# Nanobody substitutions against the flagellar protein FliT

Target, FliT from Gammaproteobacteria: MANAVEQLQHTHSSLIDAVKAGDWQQVGELDRLCRDQVRQAMEDPQRDDQQVAVVLEDLSETYREVVALCQAVQGKLAEELQDLQRGRQGAKVYQMFR

Starting nanobody: DVQLQESGGGLVQAGGSLRLSCAASGSISSLNSIGWWRQAPGKEREFVARIGFLGFTTLADSVKGRFTISIDSAENTLALQMNRLKPEDTAVYYCFATGSSPYWGQGTQVTVSS

Backbone model:
């Protein structure tokens, strides 16, 4: 049976696969599982603290990438909505001067 | 399984530069992440730099602006360019990668004299 750190490493790899596939529902489910497994690894009195630190740092950097990706997508949508609104305002002004 | 081999370590004066290389036995593009950790005498291993699965680079605060991490896909190698080296950068530098499991190199010694 895999220990908590090994389970976390497996879940981490699955999370990356889900992000690559664009399966955001699965990403959400794997995120919740990761958080639970981090707690289990931290609560394990037999843990190798150095191994846990390495795995947690690696996981943390992956989350940083995922957050940055999500923020970039949100920003692009906001820019597209602003451009549509500016086009609508431009069209309104143009209509007034006809 | 992936094997990692570091090279490029050595002795350098403070303010100098070194370039570390890490050769991988399998394709680096198939890994989830690849990067560098270091361990100074009497200390725990500490994170240095990483390229993640989306290609984002992350550097530890202590090395930002001085170190650059890159992948040469044609040579299937990871590089760490270390500039403006300080005595505090003295450590064994380990190549580290993850895929389905973690992989570590054997380490290469970097010594920065004052």

The site is helical. FliT presents an acidic stretch (E57, D58, E61, E65), a neighbouring hydrophobic patch (I16, V19, V66, L69) and a polar edge (Q9, H10, S13). Both chains are numbered sequentially, without an antibody numbering scheme.

Every structure and binding outcome here comes from prediction, not measurement. Each mutant is compared with the parent sequence, meaning the best design so far. Substitutions are always in the binder.

## N32V and F56N

Predicted binding after N32V and F56N is sharply reduced. In the parent, N32 in CDR1 rests against target I16, and F56 in CDR2 lies over target E65 and A68. The mutant cannot be placed reliably, so there are no new contacts to explain the loss. The parent sequence stays.

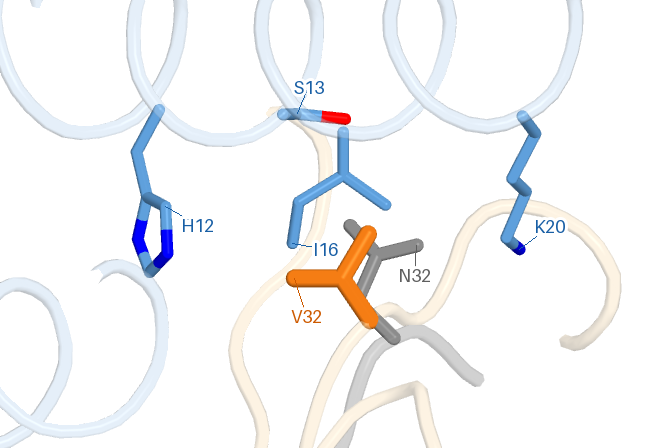
N32V near target H12, S13, I16 and K20, with the old side chain gray, the new one orange and target residues blue. In every panel, a dashed line is a polar contact in that particular model; the text follows the consensus of the predictions, so the two can differ.

## S33A and T98V

The model suggests that S33A with T98V hinders recognition of FliT. Both original residues hydrogen-bond to target D58, whereas their replacements lack hydroxyls and hardly reach it. Leaving that carboxylate with fewer partners is a likely cost. Binder F53 and F96 also lose contact with target T62 and V54, respectively. Neither substitution is kept.

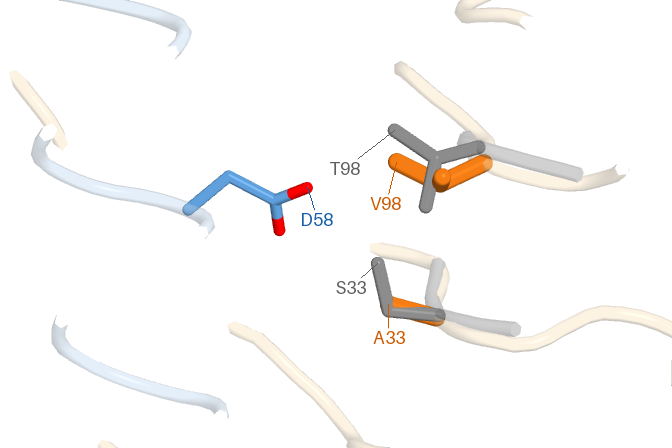
S33A and T98V beside target D58.

## F56M and T58S

Judged against the parent sequence, F56M with T58S improves predicted binding. M56 keeps the backbone hydrogen bond to target E65 and extends its packing to target R64. S58 hydrogen-bonds to target R64 as well as E61. Engaging the arginine plausibly outweighs the lost bond between binder T98 and target D58. Both substitutions carry forward.

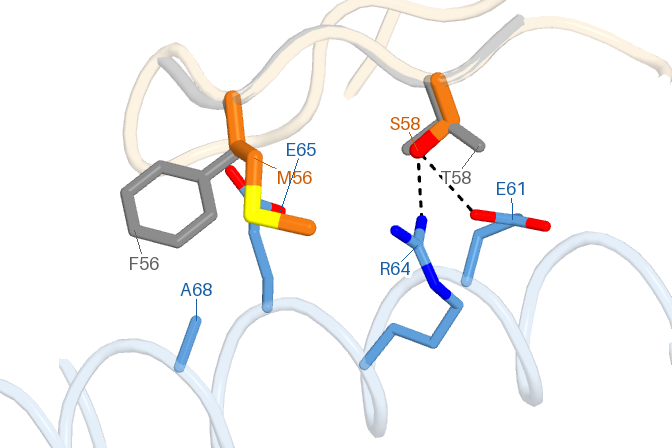
F56M and T58S with target E61, R64, E65 and A68.

## L54P and G55R

After L54P and G55R, predicted binding falls steeply, and no dependable complex emerges. Both parent residues make backbone hydrogen bonds to target E65. Proline lacks an amide hydrogen, and arginine restricts the backbone more than glycine does, so either could disturb this turn. The pair is dropped.

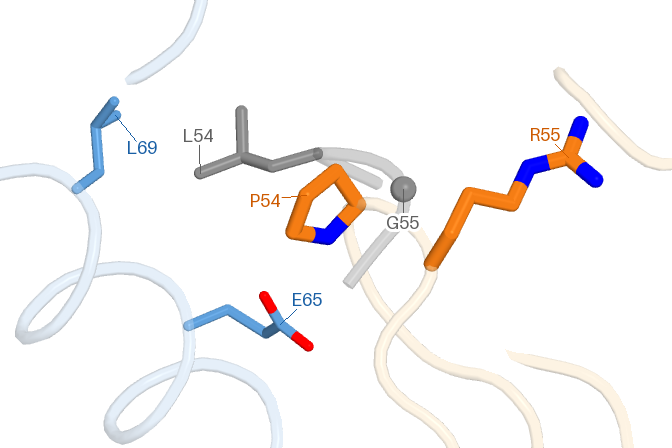
L54P and G55R near target E65 and L69.

## N32G and F53I

Modelling suggests that N32G with F53I greatly hinders recognition. G32 only grazes target I16. I53 still meets target I16, V19 and K20 but gives up the ring's packing against E65 and V66. The shorter side chain seems unable to span both helices, and new hydrogen bonds elsewhere do not compensate. The parent stands.

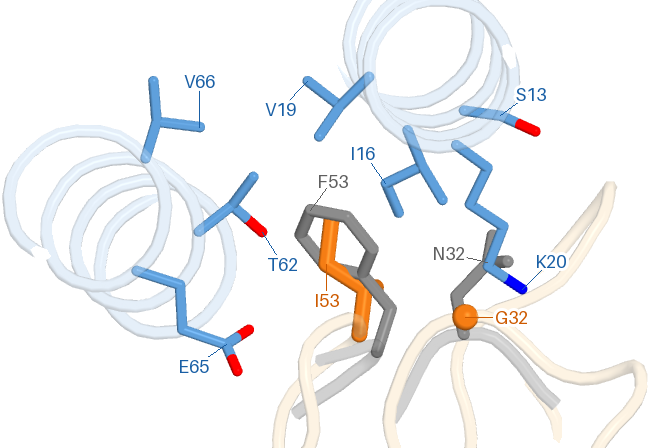
N32G and F53I among target I16, V19, K20, E65 and V66.

## M56N and S58E

Relative to the parent sequence, M56N with S58E confers much weaker predicted binding, and is discarded. The mutant has no trustworthy placement. By inference, glutamate would face repulsion from target E61, while asparagine would poorly replace methionine's packing along target R64, E65 and A68.

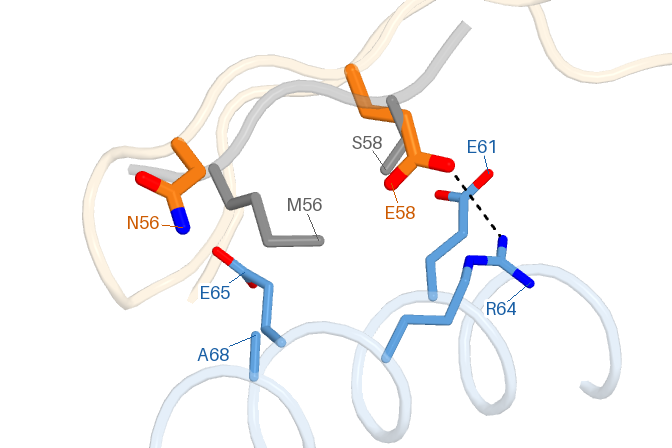
M56N and S58E beside target E61, R64, E65 and A68.

## F53N and S58K

Computed binding after F53N and S58K is reduced. N53 hydrogen-bonds to target K20 but retains packing only with I16, leaving much of the hydrophobic patch. K58 loses serine's hydrogen bonds and brings positive charge close to target R64. Either change could hurt, and neither is retained.

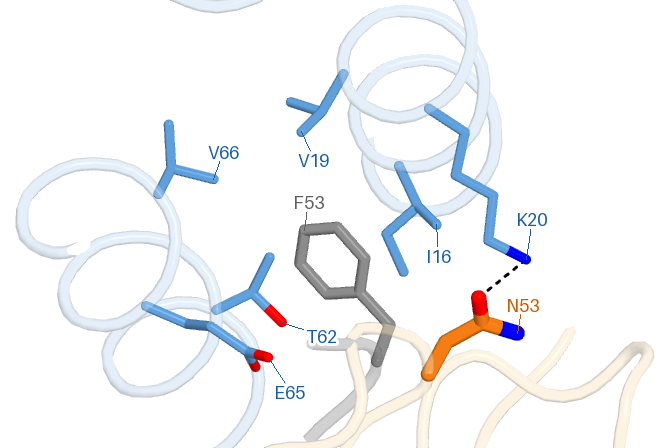
F53N facing target I16, V19, K20 and V66.

## L54M and S58R

The model indicates that L54M with S58R impairs recognition. M54 reproduces leucine's contacts. R58 forms a salt bridge with target E61 but sits near the like-charged R64, and binder R50 loses its links to target T62 and E65. The new ion pair may cost more than it brings. The parent is unchanged.

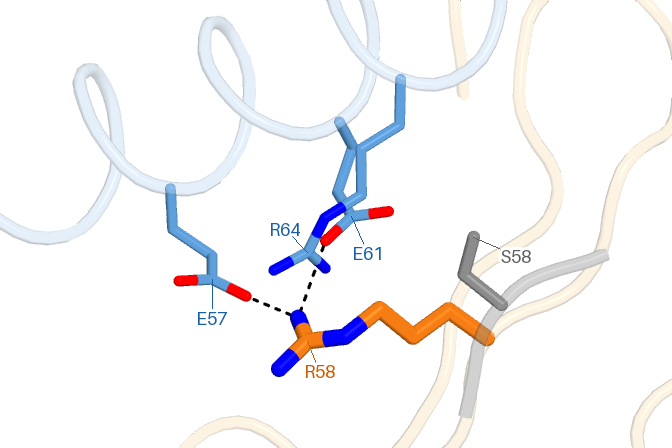
S58R with target E57, E61 and R64.

## R50F and G52L

Against the parent sequence, R50F with G52L gives greatly diminished predicted binding and no credible complex. The parent's R50 forms salt bridges with target D58 and E65 and a hydrogen bond with T62, none of which phenylalanine can supply. L52 may also crowd the loop. Both are set aside.

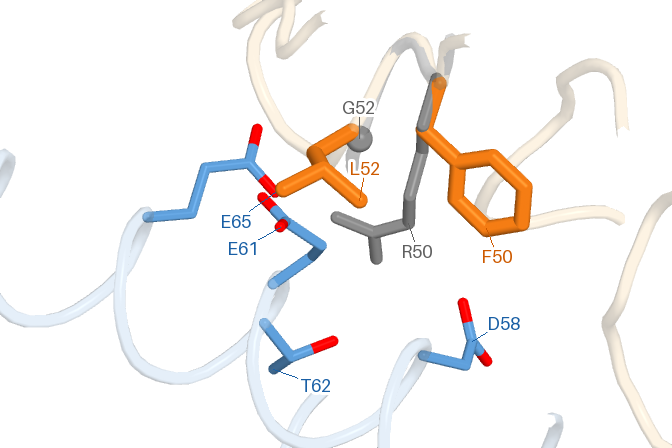
R50F and G52L laid onto the parent's pose, with target D58, E61, T62 and E65.

## G52F and S58V

Expected binding after G52F and S58V drops sharply, and the binder's position is unresolved. The parent's G52 only brushes target E65, but there may be no room there for a ring. Valine cannot make serine's hydrogen bonds to target E61 and R64. The parent sequence remains.

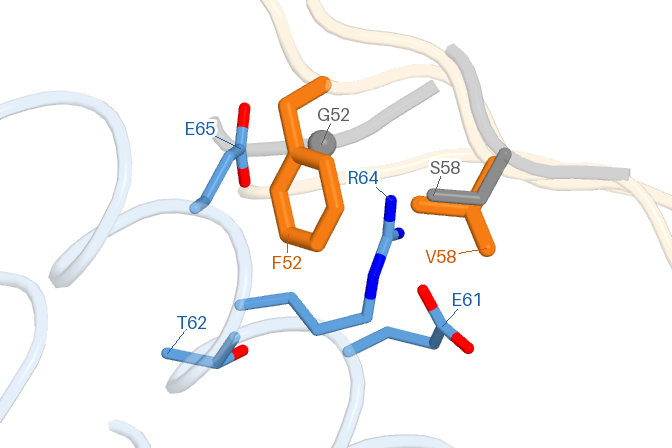
G52F and S58V overlaid on the parent's pose near target E61, R64 and E65.

## L54I and P102V

The model suggests that L54I with P102V enhances recognition. I54 keeps the backbone bond to target E65 while losing contact with L69, and V102 leans on target Q9 as proline did. The gains appear nearby in CDR3: binder T98 recovers its hydrogen bond to target D58, and binder G99 adds a backbone bond to target Q9. Removing proline may let this loop settle, though neither substitution is tested alone. Both join the parent sequence.

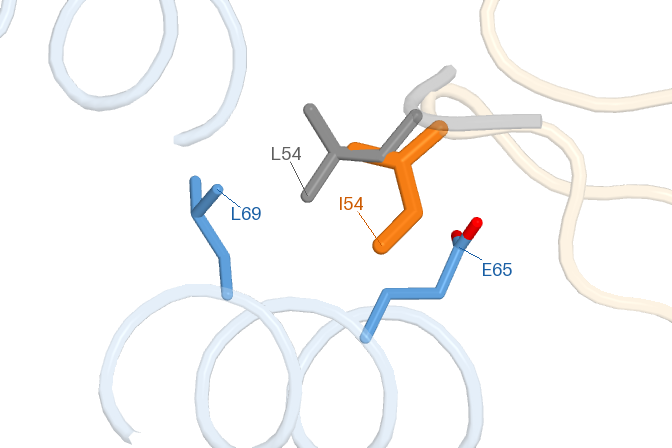
L54I beside target E65 and L69.

## F53Y and G99Y

Compared with the parent sequence, F53Y with G99Y lowers predicted binding. Y53 loses packing against target V19 and V66, perhaps because its hydroxyl suits that nonpolar surface poorly. Y99 preserves the backbone bond to target Q9, while binder S100 loses its own to target H10. Neither tyrosine is kept.

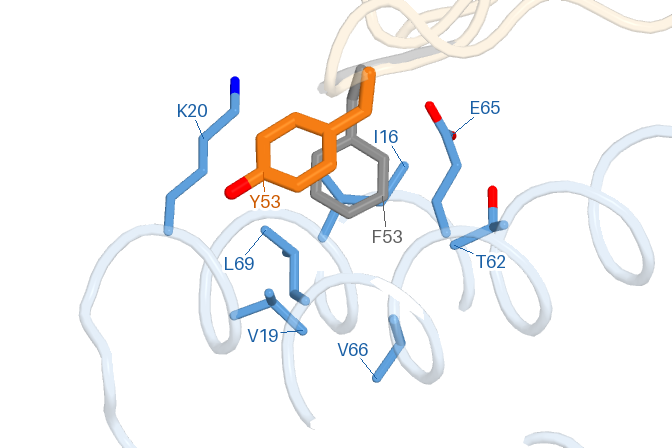
F53Y among target I16, V19, K20, E65 and V66.

## S33Y and G99R

Modelled binding after S33Y and G99R is far weaker. Y33 makes broad new contacts, including hydrogen bonds to target T62 and E65, but binder R50 loses those same partners and pairs with target E57. The tyrosine appears to displace it. R99 also forfeits the backbone bond to target Q9. The mutant is dropped.

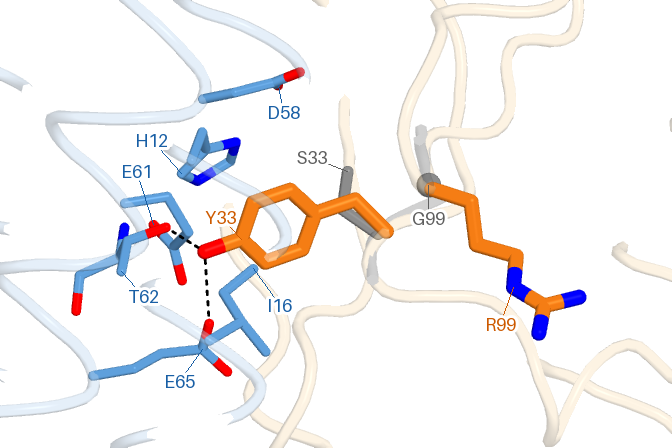
S33Y and G99R with target H12, D58, T62 and E65.

## N32R and T98Y

Prediction suggests that N32R with T98Y severely hinders recognition. R32 trades a hydrogen bond to target S13 for a salt bridge with D17. Y98 bonds to target Q9 and H12 instead of D58. Binder G99 and S100 lose their backbone bonds to FliT, suggesting that the ring pushes CDR3 out of place. The parent stays.

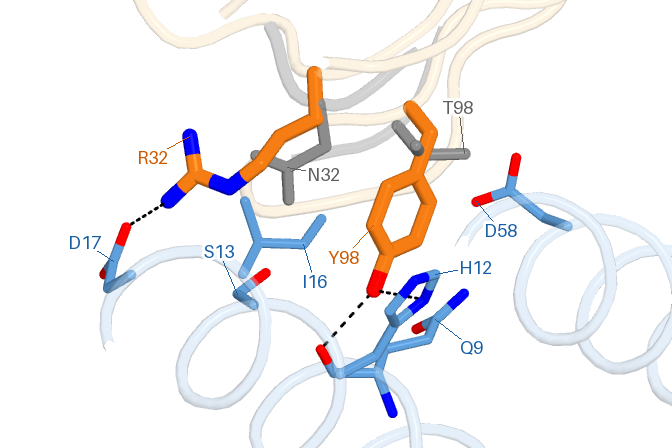
N32R and T98Y near target Q9, H12, S13, D17 and D58.

## F53L and M56S

Set against the parent sequence, F53L with M56S confers much poorer predicted binding, and is not kept. No reliable arrangement is found. Both side chains shrink, which probably reduces coverage of the target's hydrophobic patch and the surface around its E65 and A68.

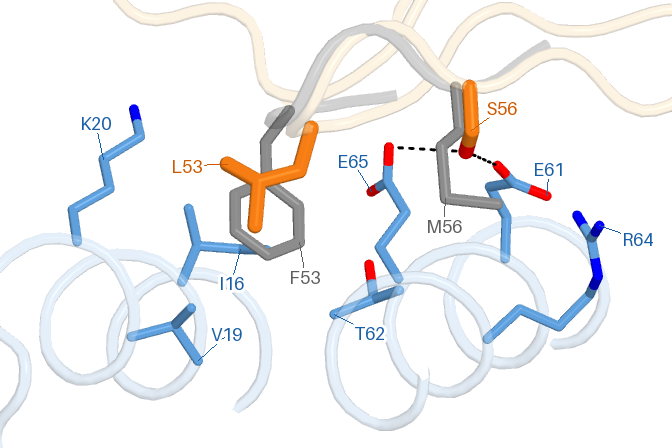
F53L and M56S beside target I16, V19, R64 and E65.

## R50P and S100G

With R50P and S100G, predicted binding is greatly reduced and the docking is uncertain. Proline removes the charge that links target D58 and E65, and may distort the binder's strand. Glycine could loosen CDR3 where its backbone meets target H10. Both are discarded.

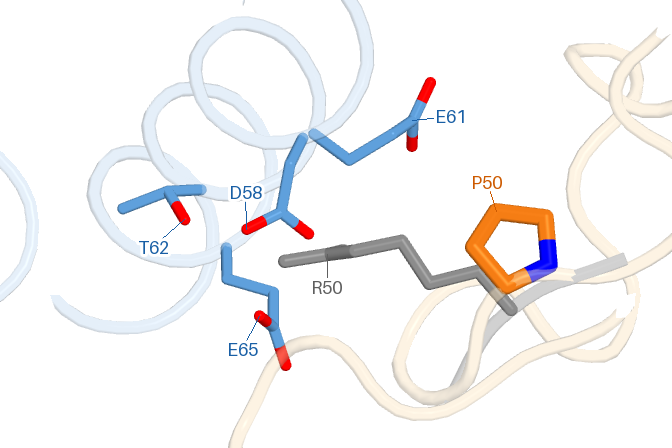
R50P superposed on the parent's pose, with target D58, E61, T62 and E65.

## N32K and F53M

The model suggests that N32K with F53M weakens recognition. K32 gains a salt bridge to target D17 but loses the hydrogen bond to S13. M53 covers most of the hydrophobic patch, exchanging target K20 for T62. The contacts give no clear cause, although a flexible chain may fit less snugly than a ring. The parent stands.

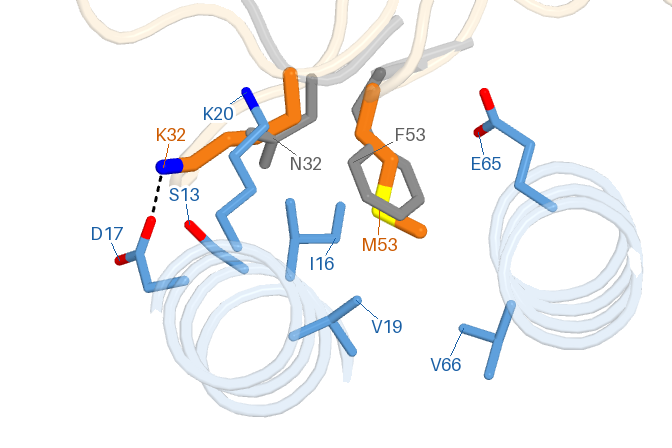
N32K and F53M among target S13, I16, D17, V19 and K20.

## G52F and S58Y

Judged against the parent sequence, G52F with S58Y sharply diminishes predicted binding, leaving no convincing complex. Large rings replace small residues near target E61, R64 and E65, so crowding is a reasonable guess. Neither carries forward.

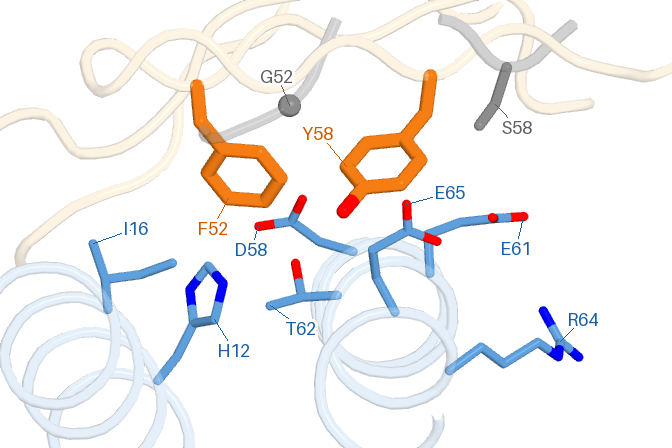
G52F and S58Y with target E61, T62, R64 and E65.

## G99L and S101A

Predicted binding after G99L and S101A is improved. L99 keeps the backbone bond to target Q9, and A101, like serine, scarcely meets that residue. Binder S100 loses its backbone bond to target H10, so the contacts do not explain the gain. Both substitutions are kept.

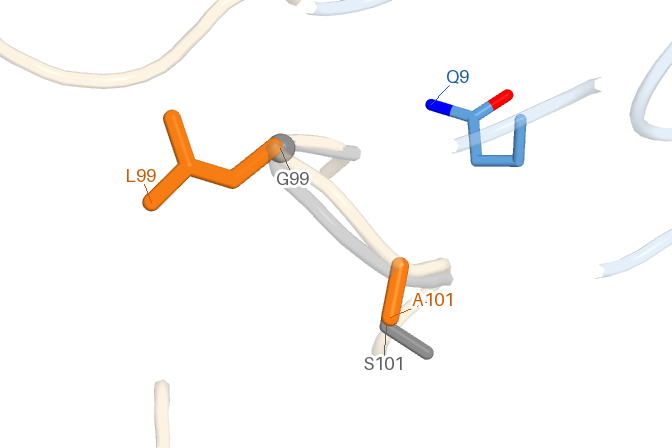
G99L and S101A beside target Q9.

## The design with L54I, F56M, T58S, G99L, S101A and P102V

The best design overall: DVQLQESGGGLVQAGGSLRLSCAASGSISSLNSIGWWRQAPGKEREFVARIGFIGMTSLADSVKGRFTISIDSAENTLALQMNRLKPEDTAVYYCFATLSAVYWGQGTQVTVSS

Its predicted binding is far better than that of the starting nanobody, and its interface is modelled with confidence.

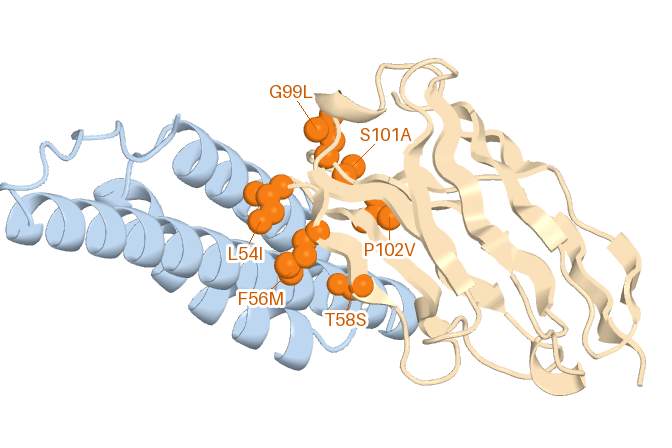
The whole final complex, with FliT pale blue, the binder pale orange and side chains that differ from the start as orange spheres.

## What FliT wants from a binder

Because substitutions come in pairs, preferences at single positions are inferred. Along the acidic helix, the predictions favor binder R50 bridging target D58 and E65, supported by small hydroxyl residues: binder S33 and T98 for target D58, and binder S58 for target E61 and R64. They also favor a CDR2 turn that keeps G52 and G55 and offers its backbone to target E65.

For packing, the predictions favor phenylalanine at binder position 53, reaching target I16, V19 and V66, with nonpolar I54 and M56 alongside it. Binder N32 suits target S13 and I16, while framework W37, F47 and W104 cover the area around target V54 and E57. In CDR3, the preferred combination is L99, A101 and V102 near target Q9.

The predictions disfavor replacing binder R50 or F53, putting proline in CDR2, adding bulk at binder positions 33, 52, 58 or 98, and placing charge at 32 or 58. An extra salt bridge or a broader contact is not expected to help when it disrupts the existing hydrogen-bond network.